Engineer: The target is the sulfur carrier protein ThiS from Acididesulfobacter: MIIYVNDKEFNFNENLTLLQLVETLNLNVKSTAAAVNKEIIPKAKYSEFILKDKDRLDLVTIAPGG

The starting nanobody, numbered sequentially along its chain, is: QVQLVESGGGLVQAGGSLRLSCAASGIIFSTYNMAWYRQDPGKQRALVARISTYNIEEYDDSVKGRFTISRDNAKNTVHLQMNSLKPEDTAVYYCNAVNVDLDENYWGQGTQVTVSS

Analyst: All structures and mutation effects here are computed predictions, not measurements.

Engineer: Where does the N33E+E57D mutant land relative to the starting nanobody, our baseline?

Analyst: Far below it in the predictions. In the baseline, CDR1 residue N33 hydrogen-bonds to the target's N26 and E23 backbone, while CDR2 residue E57 pairs backbone to backbone with target N13. The mutant has no reliable pose. A new negative charge near target E23 may be unwelcome, but the two mutations cannot be separated.

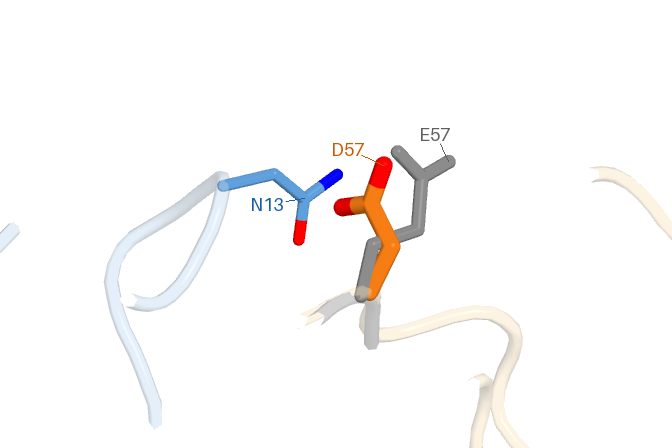
E57D beside target N13, overlaid on the baseline pose, with the old side chain gray, the new one orange and the target blue. These views use one predicted model apiece and draw its polar contacts as dashes; only those that persist from model to model count as bonds in the text.

Engineer: V100Q: keep or toss, binding-wise?

Analyst: Toss; predicted binding worsens. This CDR3 valine rests against the target's loop residues N26 and N28. Glutamine touches N26 and L27 instead, and may be partly burying a polar group without a hydrogen bond in return.

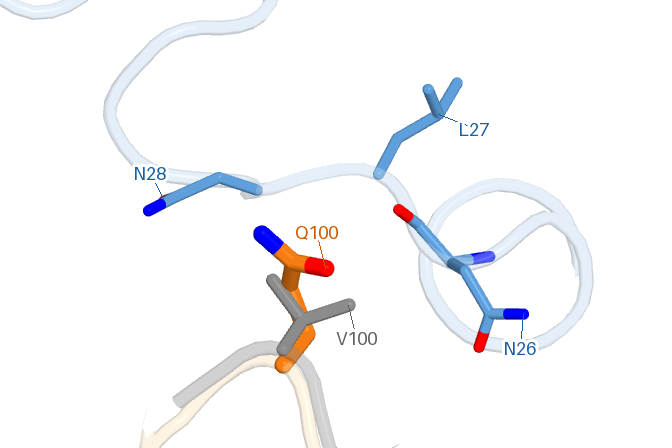
V100Q with target N26, L27 and N28.

Engineer: Would V100P bind better or worse than the baseline?

Analyst: Worse, as modelled. Proline contacts target N26 and L27 and trades valine's packing on N28 for a backbone hydrogen bond. Binder I56 also reaches target T24. However, binder D101 now sits near target E23, and repulsion between those acids could outweigh the gains.

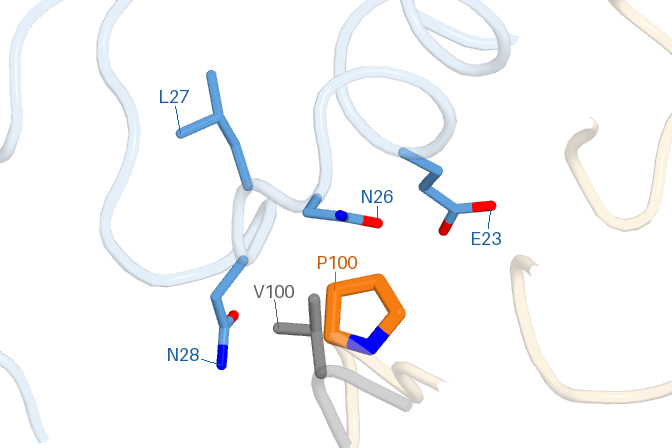
V100P with target E23 and N26 through N28.

Engineer: Evaluate how Y54F affects the binder.

Analyst: It probably matches the baseline, so tyrosine stays. In CDR2, Y54 lies against Q20 and E23 of the target helix and hydrogen-bonds to E23. Phenylalanine only grazes E23. Binder S52 also loses its hydrogen bond to target T24, while binder I56 gains contact there. The tyrosine hydroxyl appears dispensable.

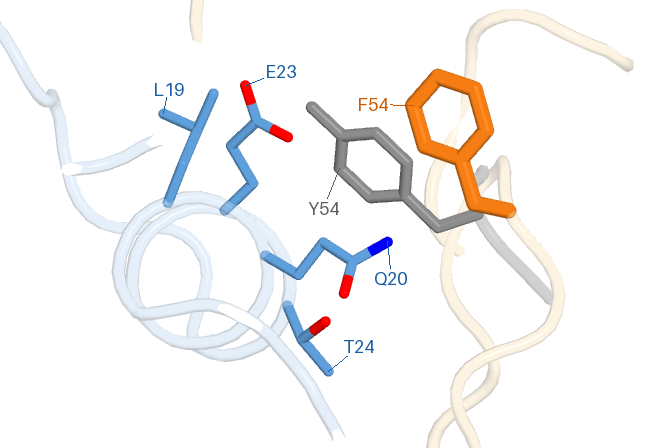
Y54F with target Q20, E23 and T24.

Engineer: Does R50D+Y54I+Y59F improve recognition of the target?

Analyst: No, predicted recognition worsens sharply. In the baseline's CDR2, R50 hydrogen-bonds to the target's T24 backbone, Y54 leans on the helix, and Y59 pairs with the backbone of target N11. The mutant cannot be placed with confidence. Aspartate cannot donate arginine's hydrogen bond, which makes it a suspect, though any of the three could contribute.

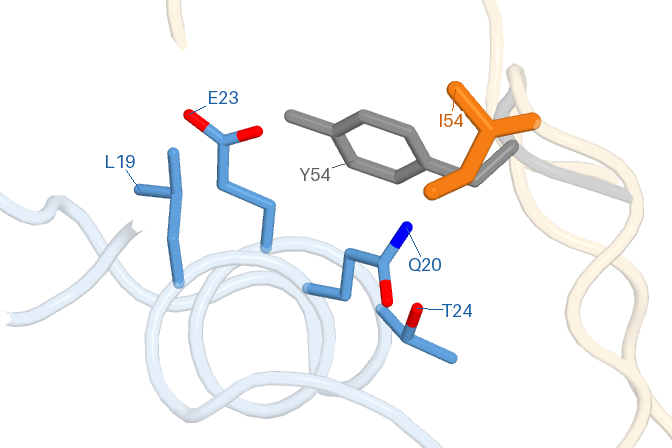
Y54I overlaid on the baseline pose, with target Q20, E23 and T24.

Engineer: Where does N33P+S52A+V100I land?

Analyst: Far below the baseline, with no dependable predicted pose. Proline removes the amide that bonds to target E23 and N26, alanine removes the CDR2 hydroxyl that bonds to target T24, and isoleucine adds bulk by the target loop. Losing several polar contacts together is a plausible cause.

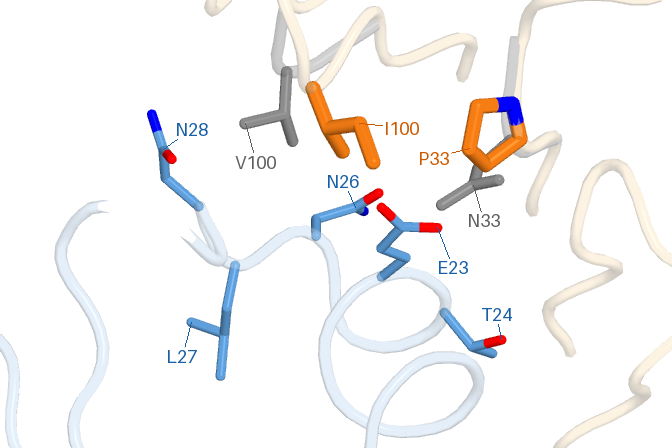
V100I and N33P overlaid on the baseline pose, with target E23, T24, N26 and N28.

Engineer: R50I+E58L: keep or toss?

Analyst: Keep; predicted binding improves, and this becomes the baseline. CDR2 residue E58 lies on the target's strand residues F10 and F12. Leucine retains both and adds target T24 and L25. Binder I50 still touches T24, without arginine's hydrogen bond, and binder S52 and Y54 lose their hydrogen bonds too. A hydrocarbon side chain probably suits the two aromatic rings better than a carboxylate does, but the gain belongs to the pair.

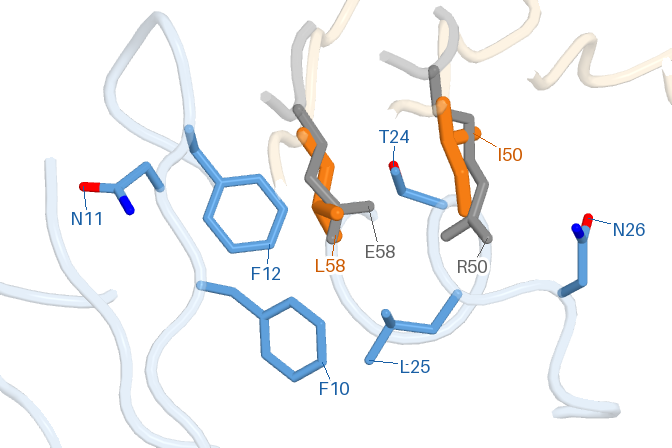
E58L and R50I with target F10, F12, T24 and L25.

Engineer: Would Y54T bind better or worse than this new baseline?

Analyst: Better, by prediction, so it is carried forward. Neither tyrosine nor threonine holds a consistent contact with the target in this background, so the contacts do not explain the gain.

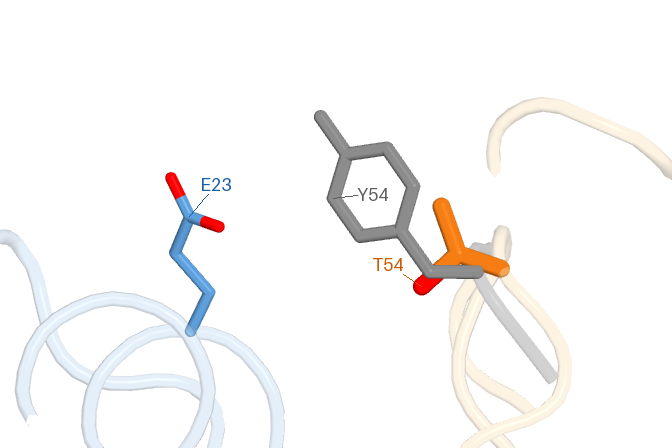
Y54T with target E23.

Engineer: Evaluate N55S against the baseline.

Analyst: It probably performs about the same, and N55 stays. This CDR2 asparagine only brushes target N13 and E14, and serine only brushes N13, so little seems to be at stake.

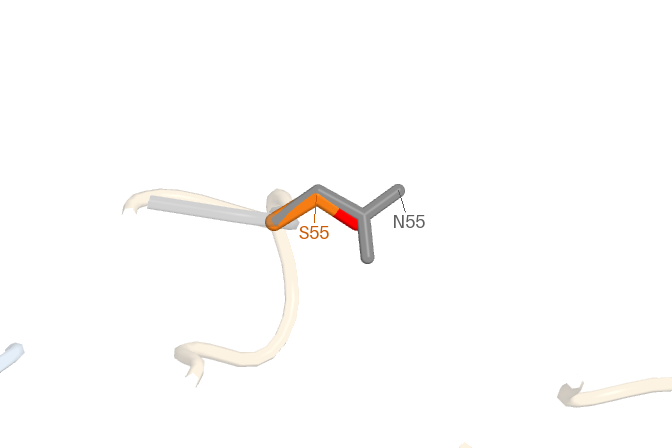
N55S, with no target residue near enough to be drawn.

Engineer: Does S52G improve recognition?

Analyst: No, modelled recognition worsens. Serine sits against target T24, whereas glycine makes no lasting contact. Binder N33 gains some packing on target N26, apparently too little to compensate. The lost side chain or a floppier CDR2 could be responsible.

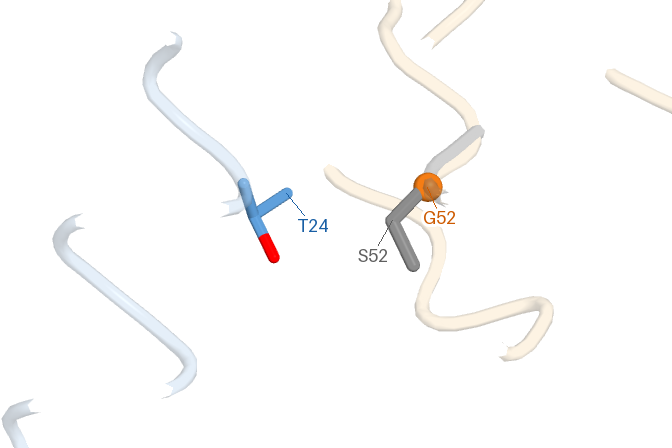
S52G with target T24.

Engineer: Where does V100Q land on the present baseline?

Analyst: Below it in the predictions. Valine's contacts with target N26 and N28 give way to contacts with L27 and N28. Once more, the glutamine amide finds no hydrogen-bond partner on the target, which may account for the loss.

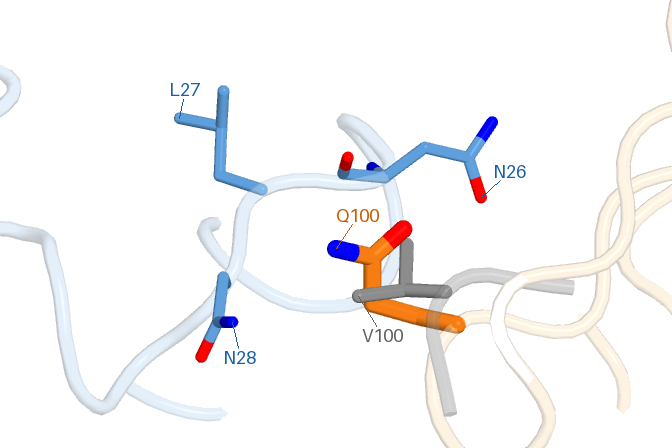
V100Q beside target N26, L27 and N28.

Engineer: I50R+V100Q: keep or toss?

Analyst: Either; predicted binding is about the same, so the baseline stands. Arginine regains its hydrogen bond to the target's T24 backbone and touches N26, while glutamine spans target N26 through N28. Binder L58 loses target T24 and L25, and binder D60 loses a salt bridge to target K8. Since V100Q alone does worse, arginine seems to offset its cost.

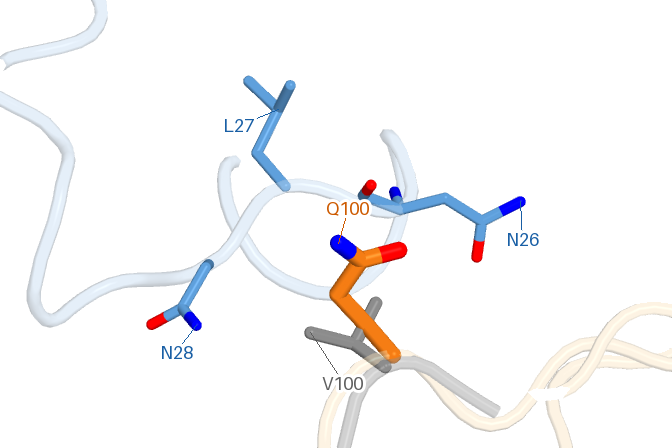
V100Q with target residues N26 through N28.

Engineer: Would V100P bind better or worse in this background?

Analyst: Much worse, as computed. Where valine packs against target N26 and N28, proline scarcely reaches N26. Its ring restricts the backbone and may bend CDR3 unfavorably, which would fit its poor showing in both backgrounds.

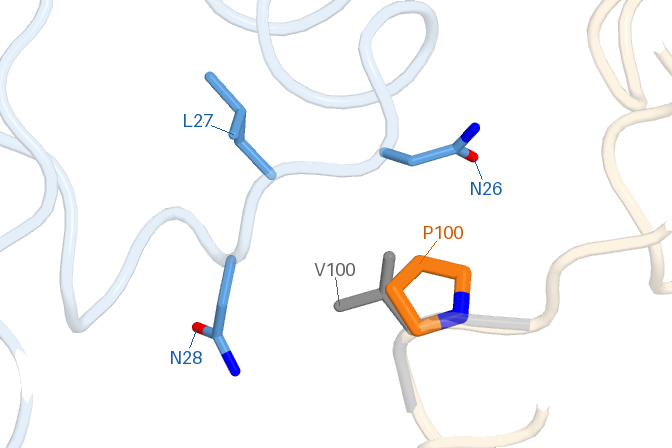
V100P with target N26, L27 and N28.

Engineer: Evaluate S52R+Y59F.

Analyst: It probably underperforms the baseline by a wide margin. Arginine keeps serine's contact with target T24 and adds a salt bridge to E23 and a hydrogen bond to the Q20 backbone. Phenylalanine preserves the backbone pairing with target N11. Yet binder I56 loses target F12, so the bulky arginine may be gaining polar contacts at the expense of hydrophobic packing. Neither mutation is tested alone.

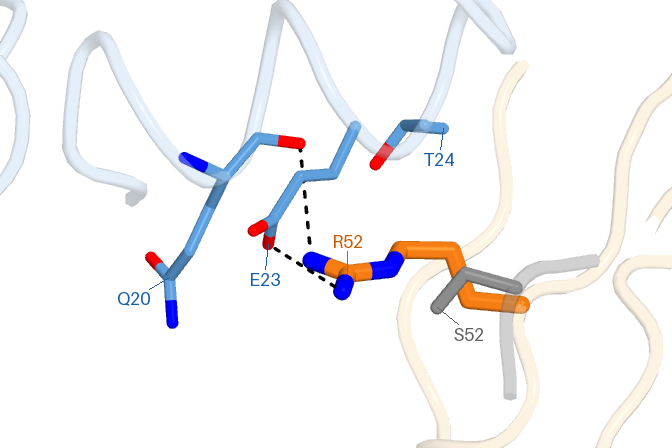
S52R with target Q20, E23 and T24.

Engineer: Does I50R+T53S+V100L improve recognition?

Analyst: No, it is predicted to worsen. Arginine bonds to the target's T24 backbone, CDR2 position 53 has no stable contact either way, and leucine touches target N26 and L27 instead of N26 and N28. Binder L58 loses target L25, and the D60 bridge to target K8 breaks. Those two losses also occur in the neutral I50R+V100Q mutant, so suspicion falls on L100 or S53.

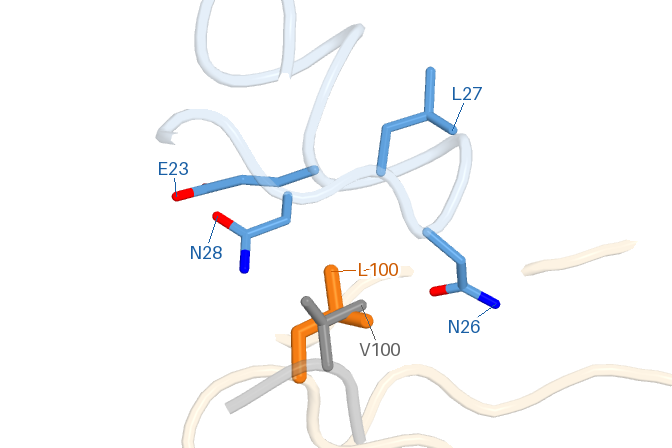
V100L with target E23 and N26 through N28.

Engineer: Where does Y59P+V100Y land?

Analyst: Far below the baseline, and its predicted placement is unreliable. Proline lacks a backbone NH and could break position 59's pairing with target N11. Tyrosine could also crowd the space valine fills by target N26 and N28. Either or both may be responsible.

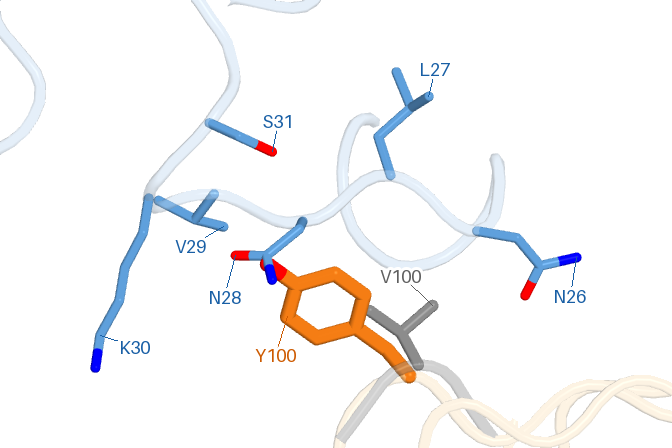
V100Y overlaid on the baseline pose, with target N26 through S31.

Engineer: I50R+V100Q+D101Y: keep or toss?

Analyst: Keep; predicted binding improves, making this the baseline. In CDR3, D101 has no regular target contact, but tyrosine hydrogen-bonds to target E23 and lies against E23 and N28. Binder Q100 now bonds to the backbones of target E23 and L27, and R50 to that of target T24. Framework D61 gains a hydrogen bond to target N11, though contacts with target L25 and K8 are lost. Because I50R+V100Q is neutral, D101Y makes the difference here, perhaps by replacing an acid with a partner for E23 and helping to seat the glutamine.

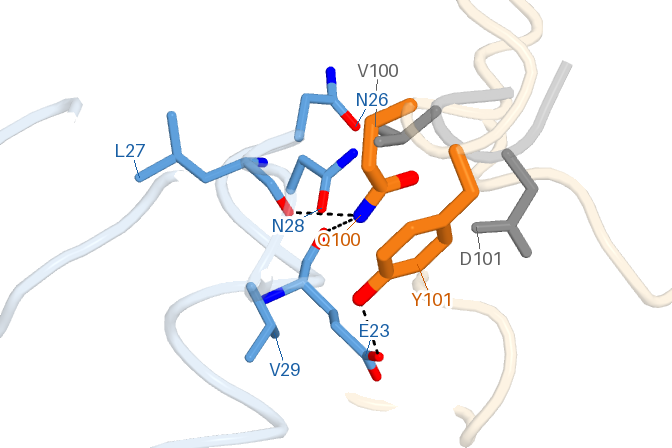
V100Q and D101Y with target E23 and N26 through V29.

Engineer: Would N33M bind better or worse than that?

Analyst: Far worse, as modelled. Methionine touches target E23, T24 and N26 but cannot reproduce asparagine's hydrogen bonds. Binder R50 loses its packing on target N26, and binder S52 and I56 lose theirs on target T24. New polar contacts elsewhere, including binder D60 with target K8, do not rescue it. The site appears to need a compact polar side chain.

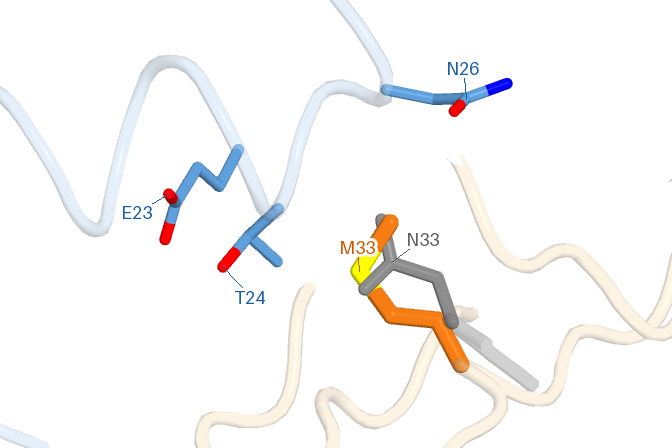
N33M with target E23, T24 and N26.

Engineer: Evaluate I56M+L58V.

Analyst: It probably falls far short of the baseline. At CDR2 position 56, methionine keeps target E14, L16, Q20 and T24 but loses F12. Valine at 58 keeps target F10 and F12 and swaps N11 for T24. The mutations are not separated, but S52R+Y59F also loses the contact between binder 56 and target F12, which suggests that it matters.

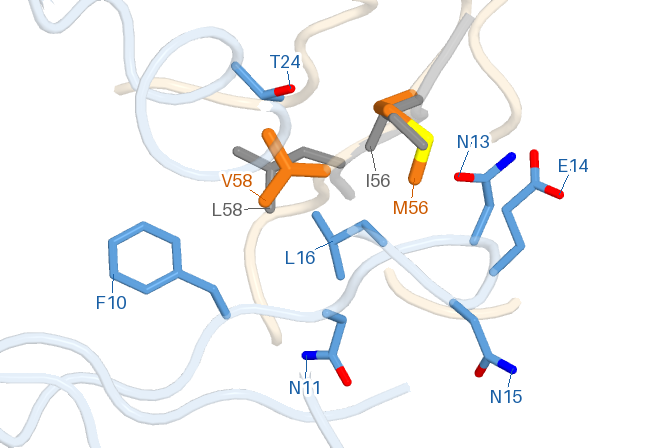
I56M and L58V with target F10, N11, E14, L16 and T24.

Engineer: Which design comes out best overall?

Analyst: The one carrying Y54T+E58L+V100Q+D101Y, with position 50 back to arginine. It has a confidently modelled interface and is predicted to bind far better than the start: QVQLVESGGGLVQAGGSLRLSCAASGIIFSTYNMAWYRQDPGKQRALVARISTTNIELYDDSVKGRFTISRDNAKNTVHLQMNSLKPEDTAVYYCNAVNQYLDENYWGQGTQVTVSS

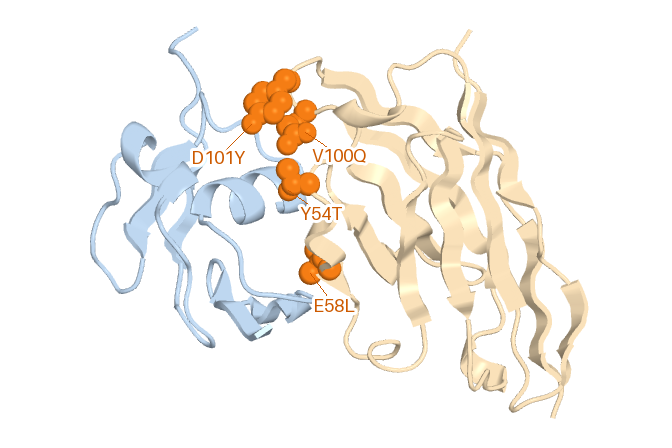
The final complex, with the target pale blue, the binder pale orange and the side chains that differ from the start as orange spheres.

Engineer: What does this target want from a binder?

Analyst: The predictions favor a CDR2 that combines backbone pairing with hydrophobic packing. The backbones of binder E57 and Y59 bond to target N13 and N11, while the branched, nonpolar I56 and L58 together cover target F10, F12 and L16.

Around the end of the target helix, they favor hydrogen-bond donors. Binder N33, R50 and Q100 reach the backbone of target E23, T24 and L27, and binder Y101 engages E23. Glutamine at 100 depends on its company: introduced alone it trails valine, and it is part of a gain only alongside R50 and Y101. Small hydroxyl-bearing residues suit the helix face, with binder S52 against target T24 and, in the final model, binder T54 bonded to target Q20.

They disfavor methionine at binder position 33, glycine at 52 and proline at 100. Less certainly, since these come from combined mutations, they argue against acids at 33 or 50, proline at 33 or 59, arginine at 52, and changes that pull position 56 away from target F12.